The target is the UPF0102 protein Daro_0503, from bacteria.

Target sequence: MQVKANDTTTARGREAEDRAARHLERGGLRVVERNFRIRGGEIDLICRDGKGLVFVEVRQRSRSDFGGAGASITAGKRRRIVLAAQHYLLGKPDCDCRFDCVLIDGEQLEWIKHAFSADD

Starting nanobody, numbered sequentially along its chain: QVQLVESGGGLVQAGGSLRLSCAASESISSFVAIGWFRQAPGPEREFVATIFWLTGLTYYRNSVKGRFTISRDNAKNTVYLQMNNMKPEDTAVYYCAASRGLTIRRPSSFAYWGQGTQVTVSS

Modelled complex:
């Protein structure tokens, strides 16, 4: 069972995404895509908020991290998310878009609406 | 303050071609998208085409798809609209506009506008 270390990390990541997705849906969003990837970018969750789209980054703090779950999304990561969002919008009707973040710190979960803008 | 300046408008016969340019006074890298809108007589500006600056991805109004091409020249801070097989209904004032967001087809989503250039297509 030599994949246990990777399984543990992947399982924690998958669990965090599942918790985020359930929280967002209880909050009125509908999850329409997970783990959308392109060359050079990725988005953890894509949701509908009525006719609008919400691109969500899910972040979690590990027990070994002393930077806290509130560490900001880096400029490089924001650029990758925006790039992926631009590709997701190909061929789709124009709609309002925003970027949210779900921060998970142990048992605590915080949903930050409008965490950053496309031009950040 | 960024300023957008359109050029290349004029009179063209139906079936002809025209190329519009939109030059920015400063680097456009601070914007997400640059677009072309047009206004015929009447109150509304209608979406024509938009390009995302970073990726080069393009979007078109259906009625111009295949006839118009939006492109960019990053070194010159310039966006172009090549208009081929032009029709009388393409007659309008054409505006260049810049957006900081991902909503790229509605005029209200664009914060910066040029002064416009007249395009007239004679039948």
């Amino acid at each position: 069972m030599q994949v246990k270390a990777n399984d543990t990390t992947t399982a924690r990541g998958r669990e965090a995404e599942d918790r985020a997705a359930r929280h967002l849906e209880r909050g009125g969003l509908r999850v329409v895509e997970r783990n959308f990837r392109i060359r050079g970018g990725e988005i953890d969750l894509i949701c509908r908020d009525g006719k609008g789209l919400v691109f969500v980054e899910v972040r979690q703090r590990s027990r070994s991290d002393f930077g806290g779950a509130g560490a900001s999304i880096t400029a490089g990561k924001r650029r990758r998310i925006v790039l992926a969002a631009q590709h997701y919008l190909l061929g789709k009707p124009d709609c309002d878009c925003r970027f949210d973040c779900v921060l998970i710190d142990g048992e605590q979960l915080e949903w930050i609406k409008h965490a950053f803008s496309a031009d950040d | 303050q960024v300023q957008l300046v359109e050029s290349g408008g004029g009179l063209v016969q139906a079936g002809g071609s025209l190329r519009l340019s939109c030059a920015a006074s400063e680097s456009i890298s601070s914007f997400v998208a640059i677009g072309w809108f047009r206004q015929a007589p009447g109150p509304e500006r209608e979406f024509v085409a938009t390009i995302f600056w970073l990726t080069g991805l393009t979007y078109y109004r259906n009625s111009v798809k295949g006839r118009f091409t939006i492109s960019r020249d990053n070194a010159k801070n310039t966006v172009y609209l090549q208009m081929n097989n032009m029709k009388p209904e393409d007659t309008a004032v054409y505006y260049c506009a810049a957006s900081r967001g991902l909503t790229i087809r509605r005029p209200s989503s664009f914060a910066y506008w040029g002064q416009g250039t007249q395009v007239t297509v004679s039948s």

All structures and outcomes here were predicted by a model, and none has been tested experimentally.

The first variant combined F52S in the binder's CDR2 with I104Y in CDR3, and was predicted to impair binding. F52 had rested against Q86 on a target helix, while the backbone of I104 had hydrogen-bonded to D94 in a target loop. The model could not place the variant reliably. Serine offers little of phenylalanine's packing surface, but either mutation could have been responsible.

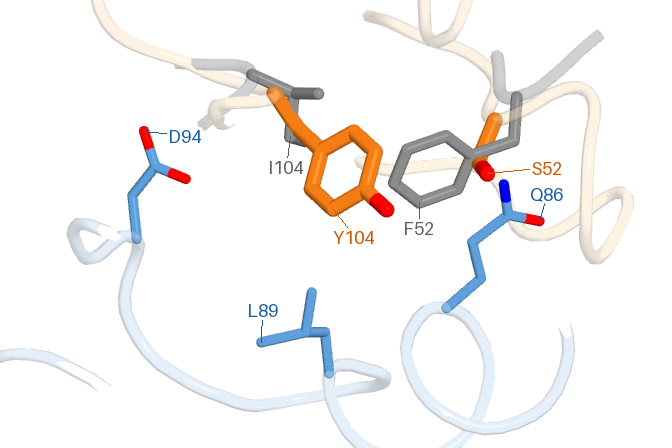
F52S and I104Y are overlaid on the baseline pose near target Q86, L89 and D94, with old side chains gray, new ones orange and target residues blue. Only one of the repeated predictions is pictured each time, with dashes for its possible hydrogen bonds; the discussion ignores those that don't recur across predictions.

Y59W, in CDR2, left predicted binding about the same and was not kept. Tyrosine had hydrogen-bonded to the backbone of target Q86 and leaned on L90. Tryptophan retained only the L90 contact, suggesting that a large aromatic ring could serve here without that bond.

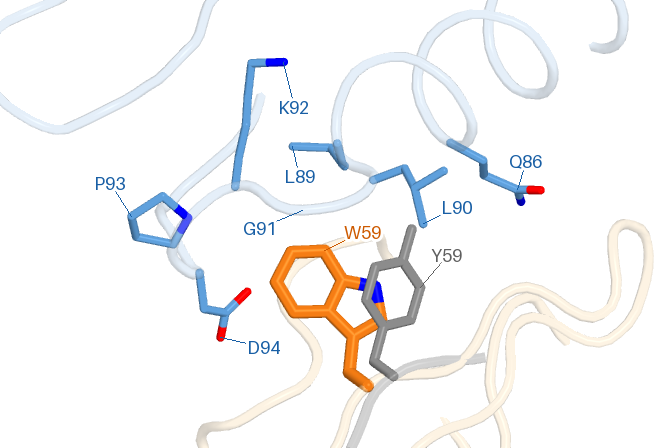
Y59W is shown with target Q86 and the stretch from L89 to D94.

With F52I alone, the nanobody was less likely to bind, by the model. No dependable pose emerged. Isoleucine is still hydrophobic, so the flat ring of F52 probably fitted against target Q86 in a way that a branched chain could not.

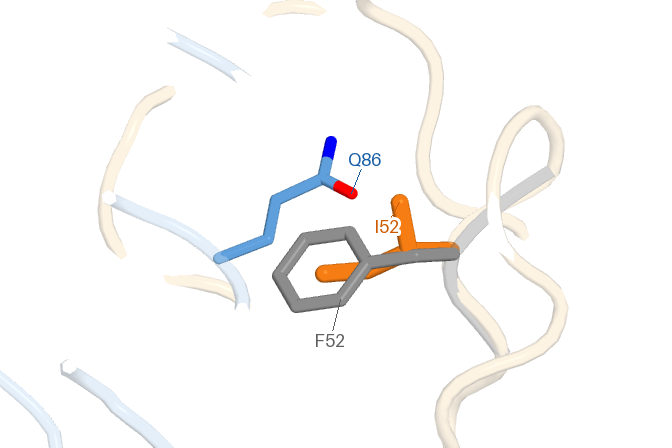
F52I is overlaid on the baseline pose beside target Q86.

T103A, in CDR3, was expected to hurt. Threonine had formed a hydrogen bond to the backbone of target C95, and the alanine variant's position was uncertain. Removing the hydroxyl may have released an anchor on the target loop.

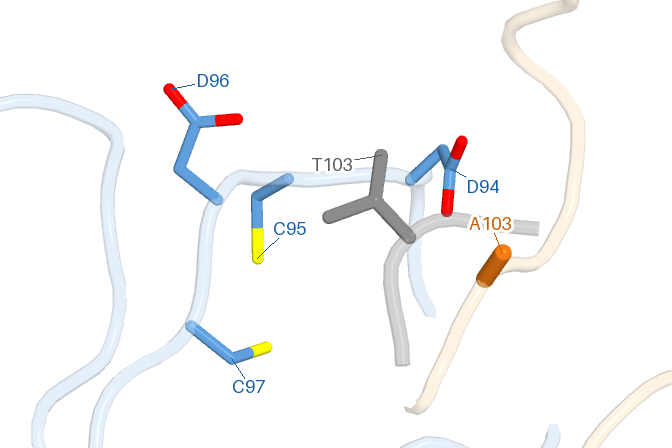
T103A is overlaid on the baseline pose with target D94, C95, D96 and C97.

Pairing T55N in CDR2 with I104R was predicted to impair binding. T55 had touched target L83 and hydrogen-bonded to Q86, and the variant had no trustworthy pose. Asparagine changes the reach of the polar group, and arginine adds length and charge near target K92, but their effects could not be separated.

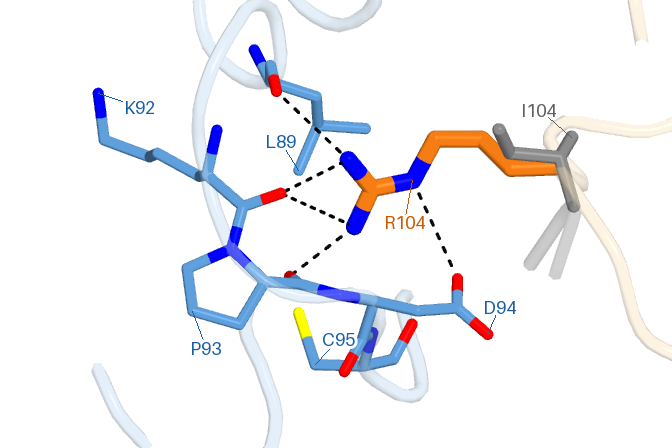
I104R is shown with target L89, K92, P93, D94 and C95.

The CDR1 mutation V32T made binding less likely in the model. Valine had lain against A118 and D119 near the target's C-terminus, and the variant could not be placed with confidence. Threonine has nearly the same shape but swaps a methyl for a hydroxyl, which suggests that the site preferred a nonpolar surface.

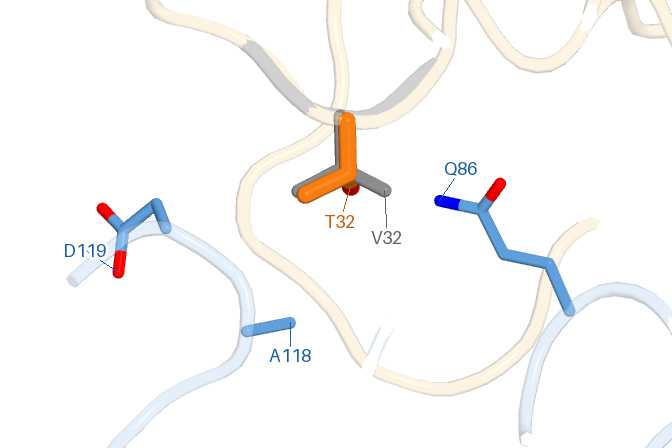
V32T is overlaid on the baseline pose with target Q86, A118 and D119.

T55S was predicted to improve binding and became the baseline. Serine kept the hydrogen bond to target Q86 and added another through its own backbone. It gave up the L83 contact, which the binder's L54 picked up, while binder L57 lost touch with target L90. Dropping threonine's methyl may have let CDR2 settle more snugly against the helix.

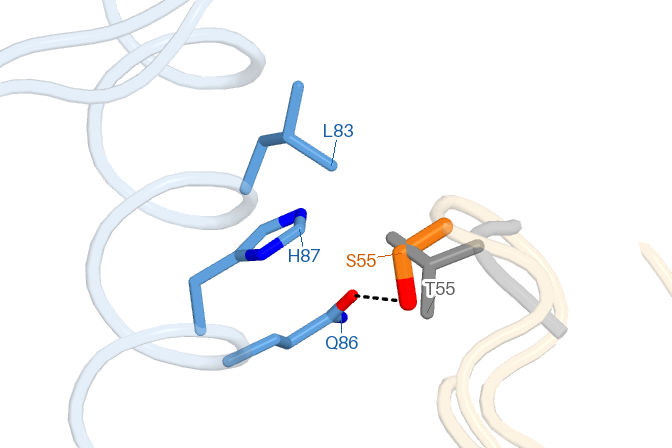
T55S is shown with target L83, Q86 and H87.

On this baseline, I104Y alone was expected to hurt. The model found no reliable arrangement for the complex. Isoleucine's only listed interaction had been its backbone bond to target D94, so the contacts did not explain the result.

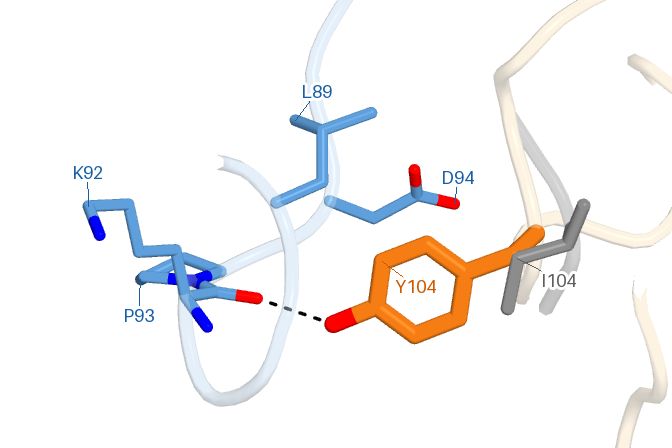
I104Y is shown with target L89, K92, P93 and D94.

R105Q, in CDR3, made the nanobody more likely to bind, by the model, and was carried forward. Arginine had formed a salt bridge with target D94 and a hydrogen bond to the backbone of K92. Glutamine lost both but kept the packing and the backbone bond to D94. The binder's R106 now bridged to D94 as well as D96, T103 shifted its packing from D94 to C95, and L57 regained L90. One arginine may have served the two aspartates better than two adjacent ones.

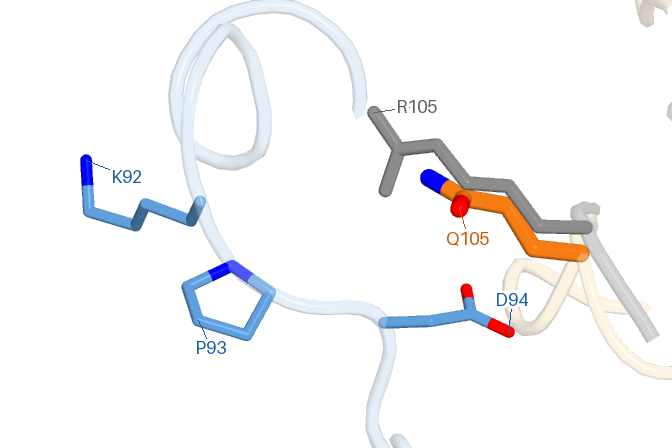
R105Q is shown with target K92, P93 and D94.

I104Y, tried alone on the updated baseline, was predicted to impair binding severely. Tyrosine kept the backbone bond to target D94, lay against that residue and hydrogen-bonded to the backbone of K92, while binder L102 gained a contact with Q86. However, binder T103 lost both its hydrogen bond and its packing with target C95. The ring may have won its contacts at the cost of unseating its neighbour.

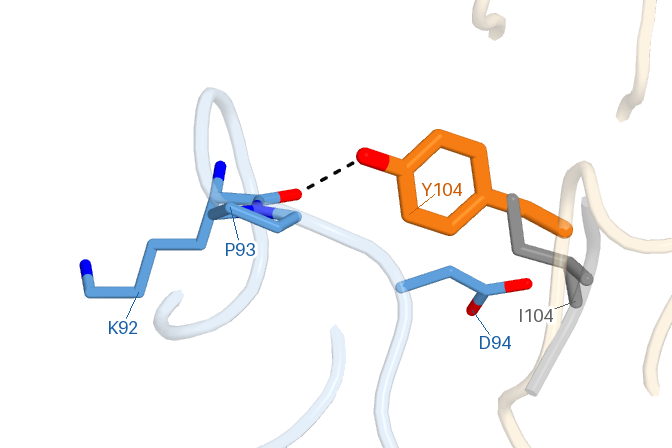
I104Y is shown beside target K92, P93 and D94.

With R106N in CDR3, the model rated binding far less likely. R106 had made salt bridges to target D94 and D96, plus a backbone bond to D94, and the variant had no convincing pose. Short, neutral asparagine presumably could not replace a long cation spanning both carboxylates.

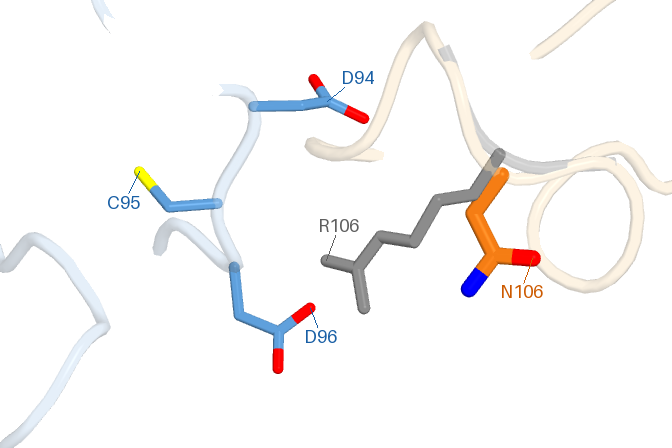
R106N is overlaid on the baseline pose with target D94, C95 and D96.

Y59F together with I104K was expected to hurt badly. The binder's placement became uncertain. Phenylalanine lacks the hydroxyl suited to bonding with the target's Q86 backbone, and lysine puts a positive charge near target K92. Y59W had shed that bond without evident cost, which cast some suspicion on the lysine, though neither mutation was tested alone.

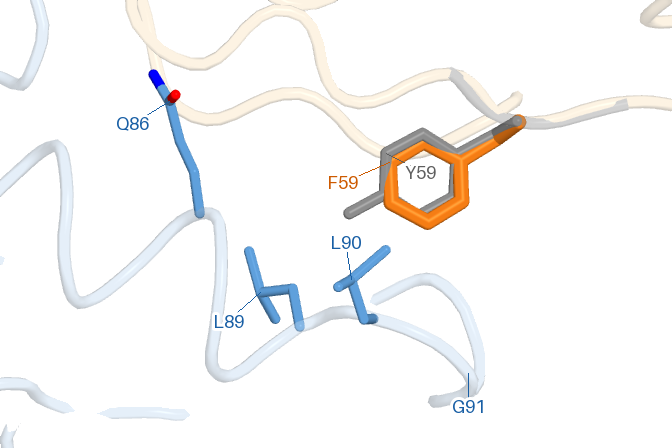
Y59F is overlaid on the baseline pose with target Q86, L89, L90 and G91.

For L57F in CDR2 with G101D in CDR3, the model predicted greatly impaired binding. L57 had nestled against target Q86, H87 and L90, while G101 had only grazed A118. No reliable complex was obtained. The larger ring might have crowded the helix, or the aspartate might have been repelled by target D119.

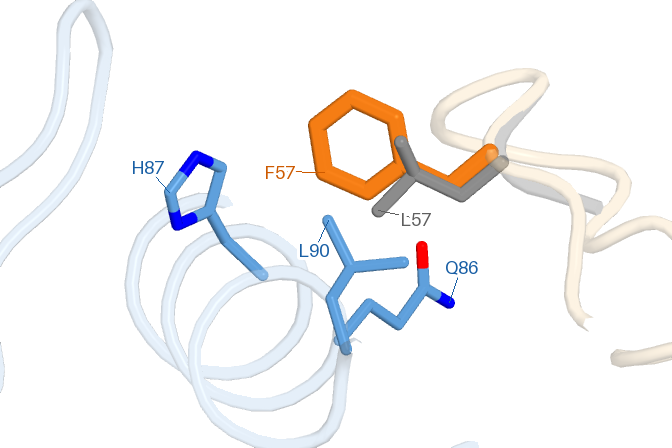
L57F is shown with target Q86, H87 and L90.

G101I combined with I104Y was predicted to improve binding, and both joined the baseline. I101 made no consistent contact with the target. Y104 kept its backbone bond to D94, hydrogen-bonded to the backbones of K92 and D94, and lay against P93 and D94. In CDR2, F52 gained packing with target L89, L54 with V82, and S55 with Q86. Binder L57 lost L90, L102 lost F99, and R100 lost its salt bridge to D119.

Because I104Y alone had fared much worse on the same baseline, adding G101I made the difference. Replacing flexible glycine with a branched residue may have shaped CDR3 to accommodate the tyrosine. G101I was never tested by itself.

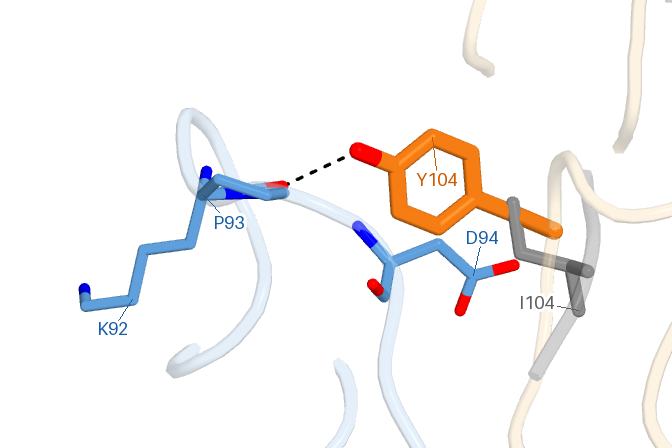
I104Y is shown alongside target K92, P93 and D94.

S30R in CDR1 with R100M in CDR3 was expected to hurt. Position 30 only brushed target D119 before and after, and methionine lay against D119 as arginine had. Binder L57 recovered L90, but Y59 lost a hydrogen bond to that residue's backbone. That loss, or the removal of R100's charge beside D119, may have contributed, though neither mutation could be singled out.

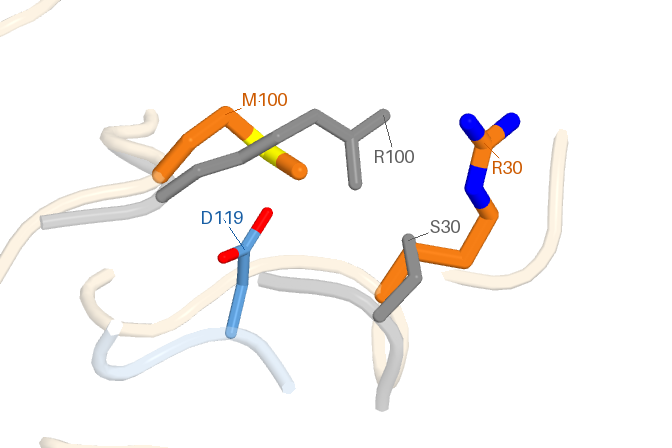
S30R and R100M are shown with target D119.

S30V made no clear difference to predicted binding and was not adopted. Valine, like serine, only skimmed target D119, as expected of a position at the edge of the interface. Binder R100 regained its salt bridge to D119 without evident benefit.

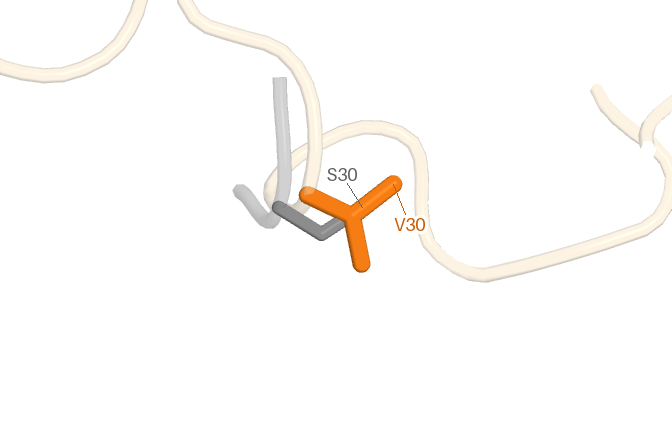
S30V is shown with no target residue close enough to be drawn.

The best design carried T55S, G101I, I104Y and R105Q. By the model, it was far more likely to bind than the starting nanobody, although its interface was predicted with only moderate confidence.

Final sequence: QVQLVESGGGLVQAGGSLRLSCAASESISSFVAIGWFRQAPGPEREFVATIFWLSGLTYYRNSVKGRFTISRDNAKNTVYLQMNNMKPEDTAVYYCAASRILTYQRPSSFAYWGQGTQVTVSS

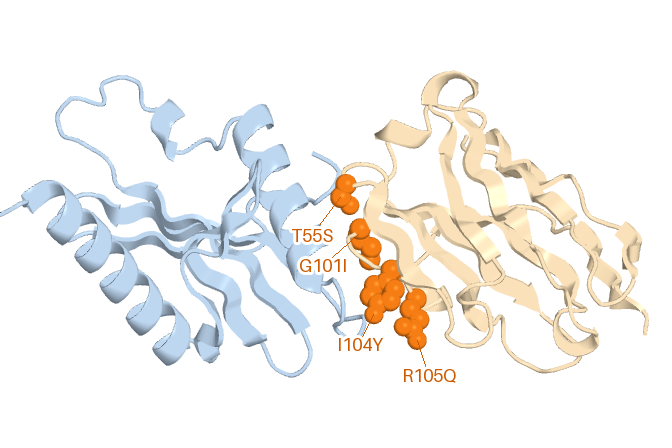
The final complex is shown with the target pale blue, the binder pale orange and the side chains that differ from the start as orange spheres.

Overall, the predictions favored a binder that gripped both the target helix around Q86 and the loop from K92 to D96. On the helix side, they favored aromatic rings at binder positions 52 and 59 and a small hydroxyl at 55 to bond with Q86. Binder leucines 54, 57 and 102 covered the surface from V82 to L89, with L102 also reaching C97. On the loop, the model favored a hydrogen-bonding threonine at 103, neutral glutamine at 105, and arginine at 106 to pair with D94 and D96, supported by backbone bonds to D94. Tyrosine at 104 was favored only with isoleucine at 101. Near target A118 and D119, the preferred design kept nonpolar V32 and cationic R100.

The predictions argued against losing the ring at 52, the hydroxyl at 103 or the arginine at 106, and against making position 32 polar. Basic residues at 104, L57F and G101D appeared only in unfavorable pairs, so the case against each was weaker.